A binder for this site on NusB, a transcription antitermination protein from Acinetobacter baylyi, faces a mixed chemical problem. Basic and acidic side chains lie around a patch of aromatic and aliphatic ones, and backbone groups are exposed where a helix ends. The binder must cover the nonpolar surface while finding partners for the polar groups it buries.

Target sequence: MSQTLQAAYAAKRKARRFAVQGIYEWQMSRNPVHEIEARTRVENAMHKVDLGYYHELLTQVVAQHETLDTLLVPVLDRELNALDGVELATLRLGAYELRDHLEIPYRVVLDEAIELAKHFGGADSHKYINGVLDRLASRLREAEKQQAN

Starting nanobody sequence: QVQLQQSGGGLVQAGGSLRLSCAASGRTSRIGVVGWFRQAPGKEREFVGGIIVSSGSTTYADSVRGRFTISRDDAKATVYLQMNSLKPEDTAVYYCATTFNERISDETDGYLIWGQGTQVTVSS

In silico complex, binder last:
């Protein structure tokens, strides 16, 4: 029971990591998402990855990046194009989860985004990402945040 | 942007040596770690070794320890994998990869930017 639940959480964490890799590649290259996904599945050990969630995150974040950016712009302190590519990919994924996965508590979305920033980015990226997504959560998860306080 | 261009590789007899190069371009000052991986046909990519760029500290997989050495040339923004005492089981496509933190990971999900791959073939 507990081992199965921890395995499911670990599989989703790996899905987020591969999703950020793919979103970052798409941002830099604009290669078709289906080609990015196909290559990733062949070149990596995927048996411990939640493949359904990986697919969803990669395809949906890219497909909806413009509307996700509309959510992010009001809570950024800079122009969108001034963000580091890792920060942008992580923020887009976090915004998607805050908007579209209400079953995931907002604190979990923030904690996973911080982990992605620590996993890929420089020393201070996680602090910036936490601040942005916390402000976004005040807009998208207002009732949930009020109950948590 | 950071891009990785690999060179070196080829066919070599068992016991021989090769040096692979991983040249970085773009905003190379952001590079924290360079890792080396390899993938034999029908197998998953496996960790070979890595280097923390700022300190020069290195880590190696047990299968290559003592035979492979990672070094760097900061002026050329290039990392090298020197492979000595090569064995047929070292035959693989070799990849360099990088990320912006300073922590060497032995898993492929720890790296954001990948080189194109270089074939190494060791004949008996």

Residues are numbered sequentially along each chain, not by an antibody scheme. Every structure and every effect on binding described here was predicted by computation, not measured.

## Round 1: position 109

The first edit put glutamine in place of Asp109, in the binder's CDR3 loop. The aspartate formed salt bridges with the target's Lys14 and Arg17, lay against Arg17 and Phe18, and hydrogen-bonded through its backbone to His119.

The variant ranked far lower than the starting design and was dropped. No reliable bound structure emerged, but losing a negative charge beside basic residues was a plausible cause.

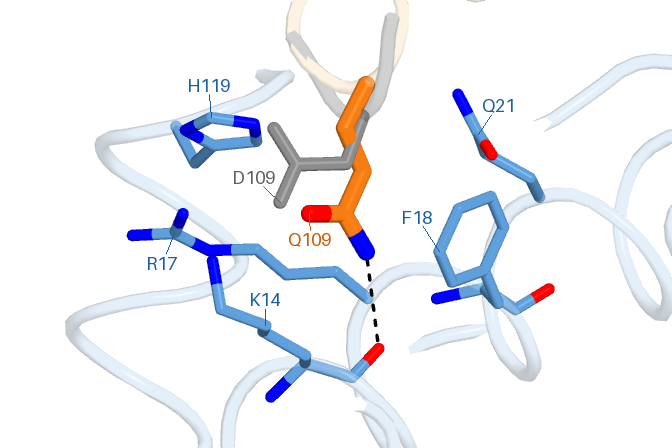
Glutamine in place of Asp109 near the target's Lys14, Arg17 and Phe18, with the old side chain gray, the new one orange and target residues blue. These views use one predicted model apiece and draw its polar contacts as dashes; some don't hold up in repeat predictions, and the text doesn't count them.

## Round 2: position 30

Aspartate went in place of Arg30, a CDR1 residue that formed a salt bridge with the target's Asp84.

Expected affinity was essentially unchanged, and the arginine stayed. Asp30 made no lasting contact with the target, which suggested that the salt bridge had contributed little. Exposed ion pairs often gain little over contact with water.

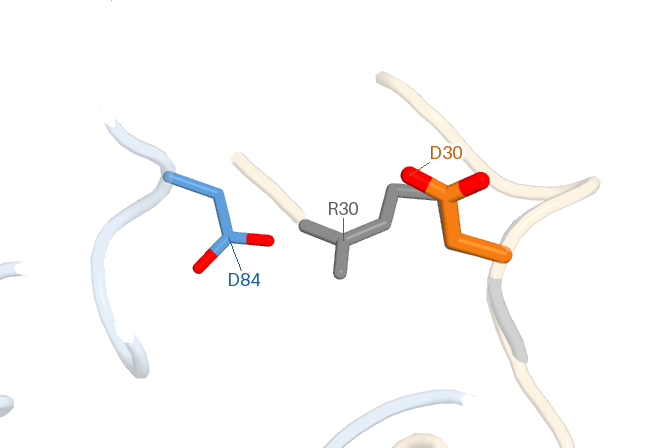
Aspartate in place of Arg30, with the target's Asp84.

## Round 3: positions 100 and 112

Two CDR3 edits came together: tyrosine in place of Phe100 and valine in place of Leu112. The phenylalanine rested on the target's Val86 and Gly121 and shared a backbone hydrogen bond with Phe120. The leucine touched the target's Gln21, Tyr24, Val86 and Phe120.

The pair was expected to enhance affinity, and both were carried into the best design so far. Tyr100 kept the old contacts, and also packed against Asp84 and hydrogen-bonded to it. The smaller Val112 reached only Val86 and Phe120, while the binder's N-terminus gained hydrogen bonds. The new hydroxyl was an attractive explanation, but the credit could not be divided.

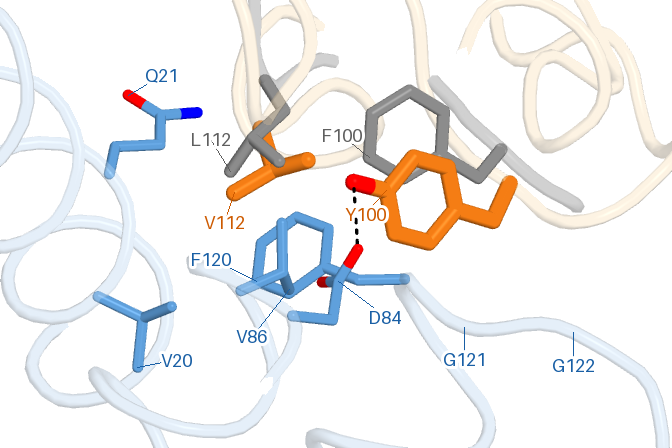
Tyrosine in place of Phe100 and valine in place of Leu112, near the target's Asp84, Val86, Phe120 and Gly121.

## Round 4: position 110

Next came arginine in place of Gly110, a CDR3 residue that only grazed the target's His119 and Phe120.

This was expected to reduce affinity sharply, so the glycine remained. Arg110 lay against His119 and hydrogen-bonded to its side chain and backbone, so new contacts did not guarantee a better design. The loop may have needed glycine's small size or its unusual backbone freedom.

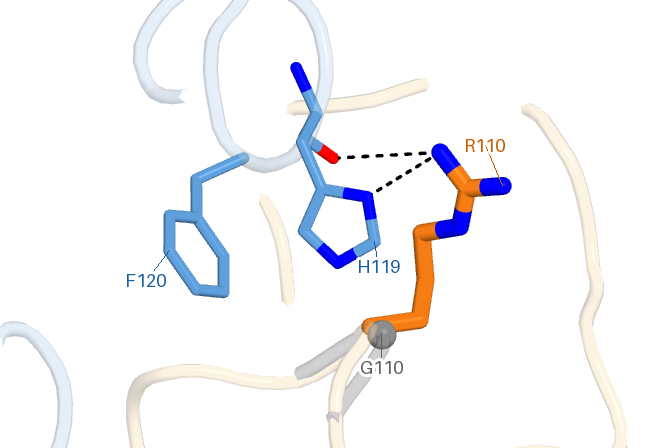
Arginine in place of Gly110, beside the target's His119 and Phe120.

## Round 5: position 112

Methionine was tried in place of the binder's Val112, which touched the target's Val86 and Phe120.

The variant ranked higher and became the best design so far. Met112 retained those contacts and extended to Val20, Gln21 and Tyr24. Its long, flexible side chain probably filled this largely nonpolar pocket more completely than valine could.

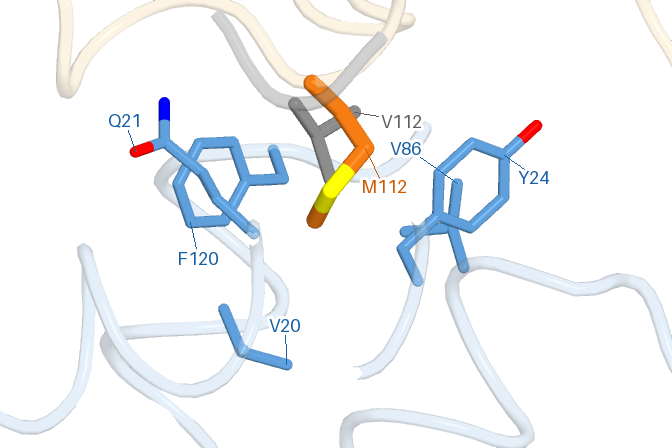
Methionine in place of Val112, among the target's Val20, Gln21, Tyr24, Val86 and Phe120.

## Round 6: position 112

This round put leucine in place of the binder's Met112, which spanned the target's Val20, Gln21, Tyr24, Val86 and Phe120.

The design ranked far lower, and methionine was kept. Leu112 touched Tyr24, Val86 and Phe120 but missed Val20 and Gln21. Since both side chains are hydrophobic and similar in volume, the difference probably lay in methionine's unbranched shape and longer reach.

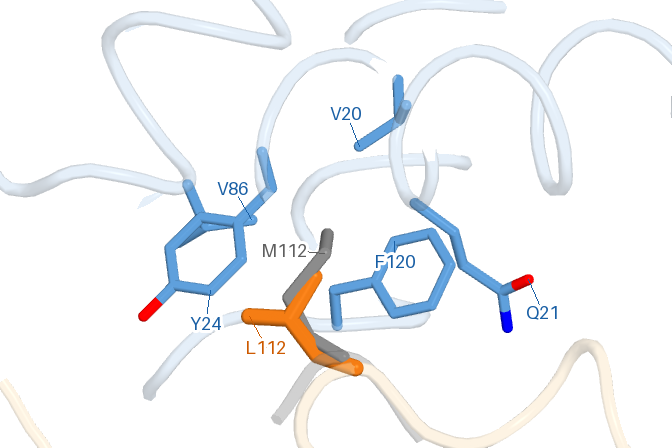
Leucine in place of Met112, with the target's Val20, Gln21, Tyr24, Val86 and Phe120.

## Round 7: positions 111 and 112

Threonine in place of Tyr111 was combined with leucine in place of Met112. The CDR3 tyrosine hydrogen-bonded through its backbone to the target's Gln21, and the methionine filled the pocket between Val20 and Phe120.

Together they were expected to reduce affinity greatly, and neither was adopted. The complex could not be modelled with confidence. Leucine alone had already been costly, so the threonine's share was unknown.

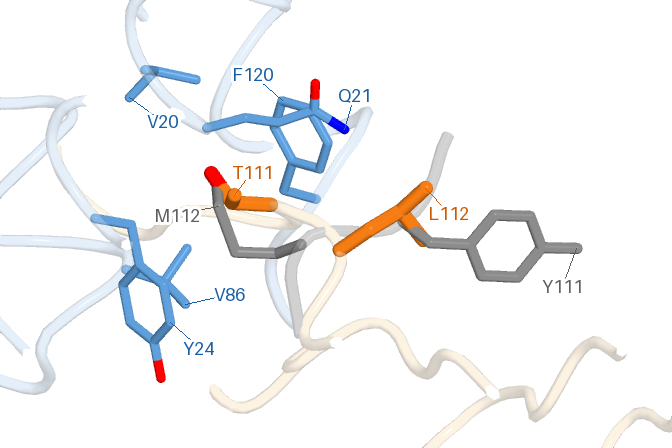
Threonine in place of Tyr111 and leucine in place of Met112, laid onto the earlier design's pose near the target's Gln21, Tyr24 and Phe120.

## Round 8: positions 30 and 110

The binder received glutamate in place of Arg30 and leucine in place of Gly110. The arginine paired with the target's Asp84, while the glycine brushed Gln21, His119 and Phe120.

The combination ranked far lower and was discarded. Glu30 brought a negative charge close to Asp84, and Leu110 pressed against Arg17 and His119. Either repulsion or crowding could have hurt, although the earlier rounds at these positions made crowding the stronger suspect.

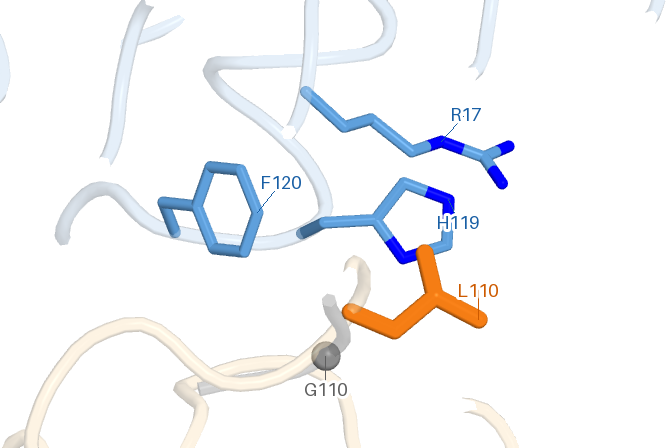
Leucine in place of Gly110, near the target's Arg17, His119 and Phe120.

## Round 9: positions 107 and 111

In CDR3, glutamine went in place of Glu107 and phenylalanine in place of Tyr111. The glutamate formed a salt bridge with the target's Lys14, and the tyrosine's backbone bonded to Gln21.

The edits were expected to reduce affinity and were not retained. Gln107 had no stable target partner, whereas Phe111 preserved the backbone bond. The lost charge pair was the likelier cause, though neither edit was tested alone.

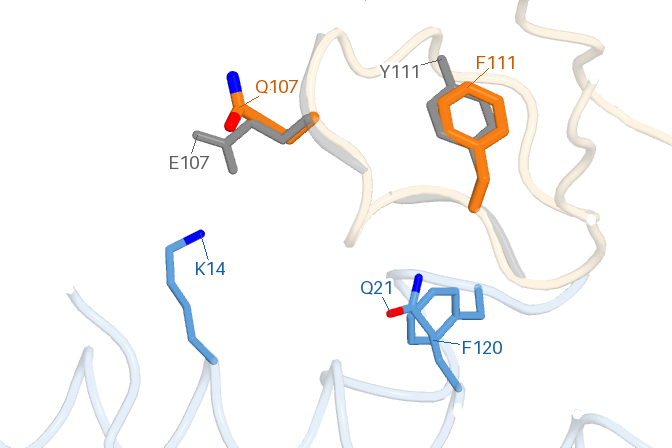
Glutamine in place of Glu107 and phenylalanine in place of Tyr111, with the target's Lys14, Gln21 and Phe120.

## Round 10: position 30

Lysine was tried in place of the binder's Arg30, which lay against the target's Asp84 in a salt bridge.

The ranking hardly moved, and arginine stayed. Lys30 reproduced both the packing and the charge pair. With aspartate also tolerated earlier, this position seemed to matter little.

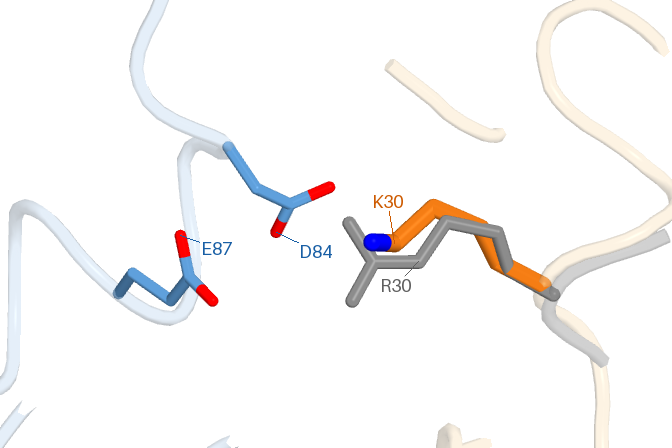
Lysine in place of Arg30, near the target's Asp84 and Glu87.

## Round 11: position 101

The edit here was glycine in place of Asn101. This CDR3 asparagine hydrogen-bonded to the backbone of the target's His119, and its own backbone paired with that of Gly121.

A large reduction in affinity was expected, so asparagine was retained. Gly101 lost these bonds and merely skimmed the target from Lys118 to Gly121. A polar side chain probably helped satisfy the backbone exposed at this helix end, and glycine may also have loosened the loop.

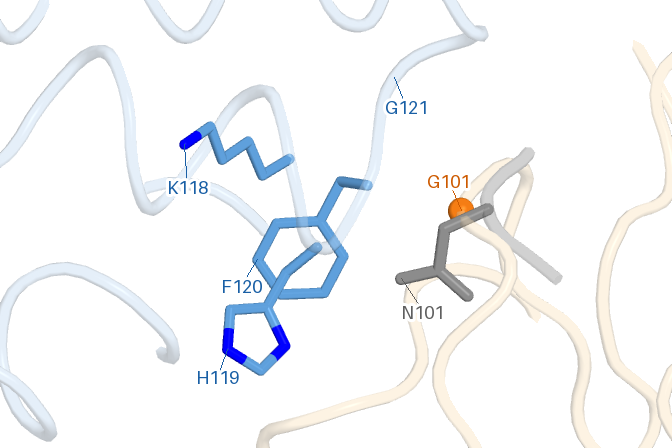
Glycine in place of Asn101, beside the target's Lys118, His119, Phe120 and Gly121.

## Round 12: positions 108 and 113

CDR3 took isoleucine in place of Thr108 and phenylalanine in place of Ile113. The threonine hydrogen-bonded to the target's Asn44 and, through its backbone, to Gln21. The original isoleucine rested on the target's Tyr24.

This variant ranked far lower and was set aside. It gave no trustworthy binding geometry. Losing the hydroxyl that faced Asn44 or adding bulk against Tyr24 might have been responsible, but the effects could not be separated.

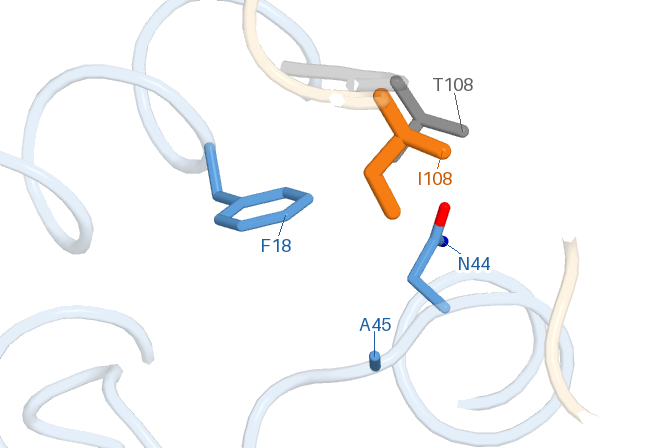
Isoleucine in place of Thr108, near the target's Phe18, Asn44 and Ala45.

## Round 13: position 109

Glutamine in place of Asp109 returned, now in a binder carrying Tyr100 and Met112. The aspartate still paired with the target's Lys14 and Arg17 and contacted Phe18 and His119.

Again the edit was expected to reduce affinity severely, and it was dropped. Gln109 kept the packing and the backbone bond to His119, and hydrogen-bonded to the backbone of Lys14. The salt bridges vanished, however, including that of the binder's Glu107. Neutral hydrogen bonding apparently could not substitute for charge here.

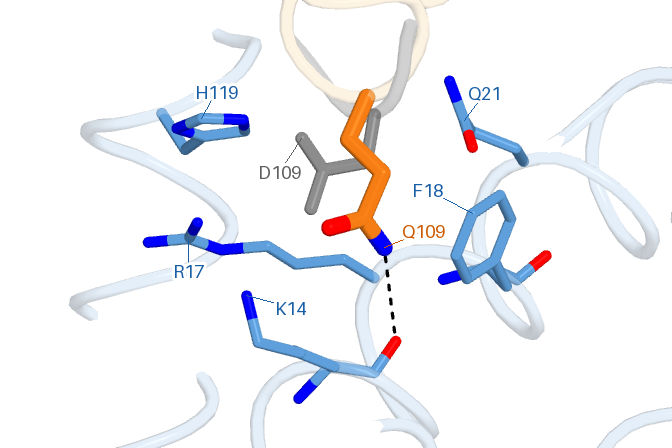
Glutamine in place of Asp109, with the target's Lys14, Arg17, Phe18 and His119.

## Round 14: positions 101 and 112

Serine in place of Asn101 accompanied leucine in place of Met112. The binder's asparagine bonded to the target backbone at His119 and Gly121, and its methionine reached across the pocket to Val20.

The pair ranked lower and was not carried forward. Ser101 preserved the hydrogen bonds and added a backbone bond to Phe120, while Leu112 touched the pocket but missed Val20. The drop was milder than with leucine alone, hinting that a small polar residue could serve at 101.

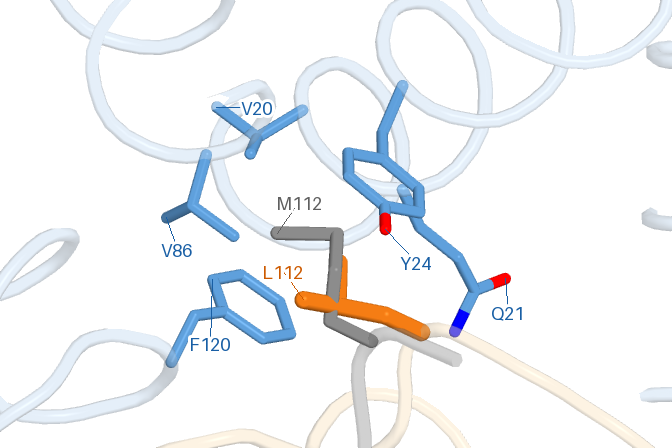
Leucine in place of Met112, among the target's Val20, Gln21, Tyr24, Val86 and Phe120.

## Round 15: position 110

Leucine in place of the binder's Gly110 was now tested alone. The glycine had only glancing contact with the target's Gln21, His119 and Phe120.

The design ranked far lower, leaving glycine in place. No convincing complex was obtained. Leucine alone was therefore enough for a loss as marked as in round 8. Both a charged and a nonpolar replacement had fared badly, pointing to size or backbone shape as the constraint.

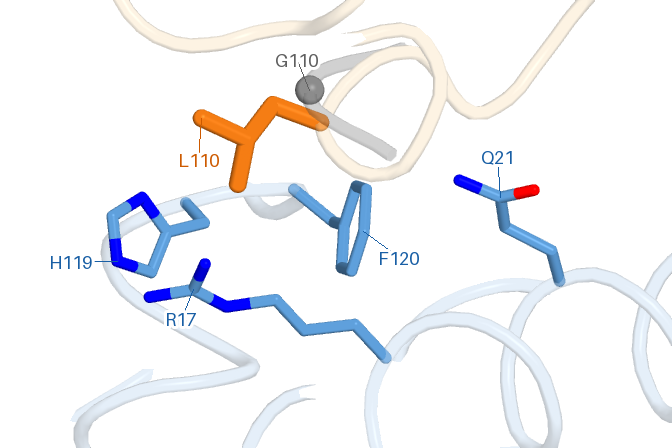
Leucine in place of Gly110, near the target's Arg17, Gln21, His119 and Phe120.

## Round 16: positions 100 and 111

Glycine in place of Tyr100 was paired with phenylalanine in place of Tyr111. The binder's Tyr100 hydrogen-bonded to the target's Asp84, covered Val86 and Gly121, and paired backbones with Phe120. Tyr111 contacted the target's Gln21 through its backbone.

These edits were expected to reduce affinity steeply, and both tyrosines stayed. The backbone bonds survived at both positions, but Gly100 lost everything the side chain had supplied. That missing ring probably dominated, although Phe111 could have contributed.

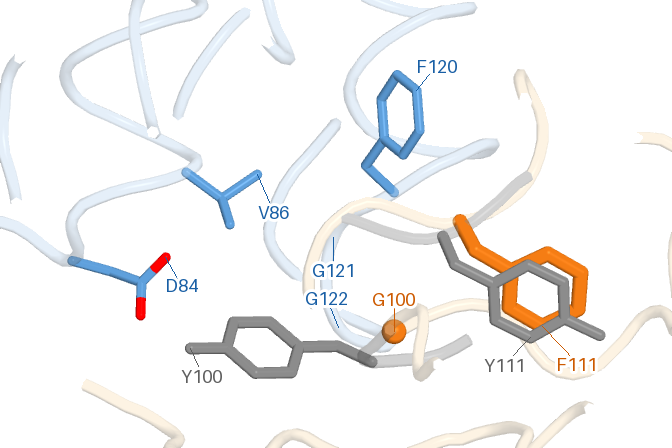
Glycine in place of Tyr100 and phenylalanine in place of Tyr111, with the target's Asp84, Val86, Phe120 and Gly121.

## Round 17: position 100

Isoleucine went in place of the binder's Tyr100, whose side chain contacted the target's Asp84, Val86 and Gly121 while its backbone bonded to Phe120.

The variant ranked far lower and was rejected. Ile100 touched only Gly121 and Gly122, and even the backbone bond was gone. Hydrophobicity alone seemed insufficient, perhaps because a short, branched side chain could not lie across this surface as a flat ring did.

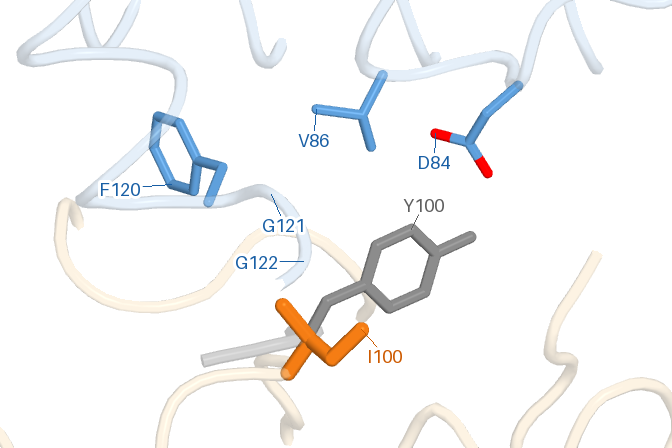
Isoleucine in place of Tyr100, near the target's Asp84, Val86, Phe120, Gly121 and Gly122.

## The resulting design

The best design overall came from round 5, with tyrosine in place of Phe100 and methionine in place of Leu112. It ranked far higher than the start, and its interface was predicted with confidence.

Final sequence: QVQLQQSGGGLVQAGGSLRLSCAASGRTSRIGVVGWFRQAPGKEREFVGGIIVSSGSTTYADSVRGRFTISRDDAKATVYLQMNSLKPEDTAVYYCATTYNERISDETDGYMIWGQGTQVTVSS

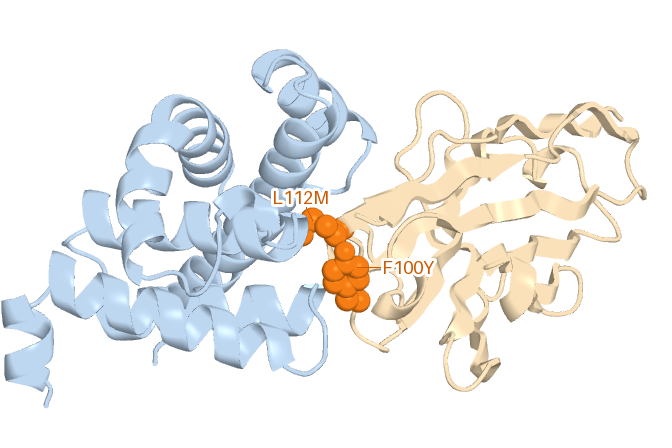
The whole final complex, with the target pale blue, the binder pale orange and the side chains that differ from the start as orange spheres.

## What the target wants

The predictions favored an interface carried by the binder's CDR3. Position 109 needed a negative charge facing the target's Lys14 and Arg17, probably helped by glutamate at 107. At 112, long, unbranched methionine best suited the pocket lined by the target's Val20, Tyr24, Val86 and Phe120. Position 100 favored an aromatic ring over the target's Val86 and Gly121, with tyrosine also able to bond to Asp84. Position 101 called for a polar side chain that could reach the backbone of the target's His119, and 110 favored glycine.

The binder's Thr108, Tyr111 and Ile113 were never changed alone, so keeping them was simply the cautious choice, while position 30 appeared permissive. The predictions argued against neutralizing Asp109, adding bulk at 110, stripping the side chain from 101, and using branched aliphatic residues at 100 or 112.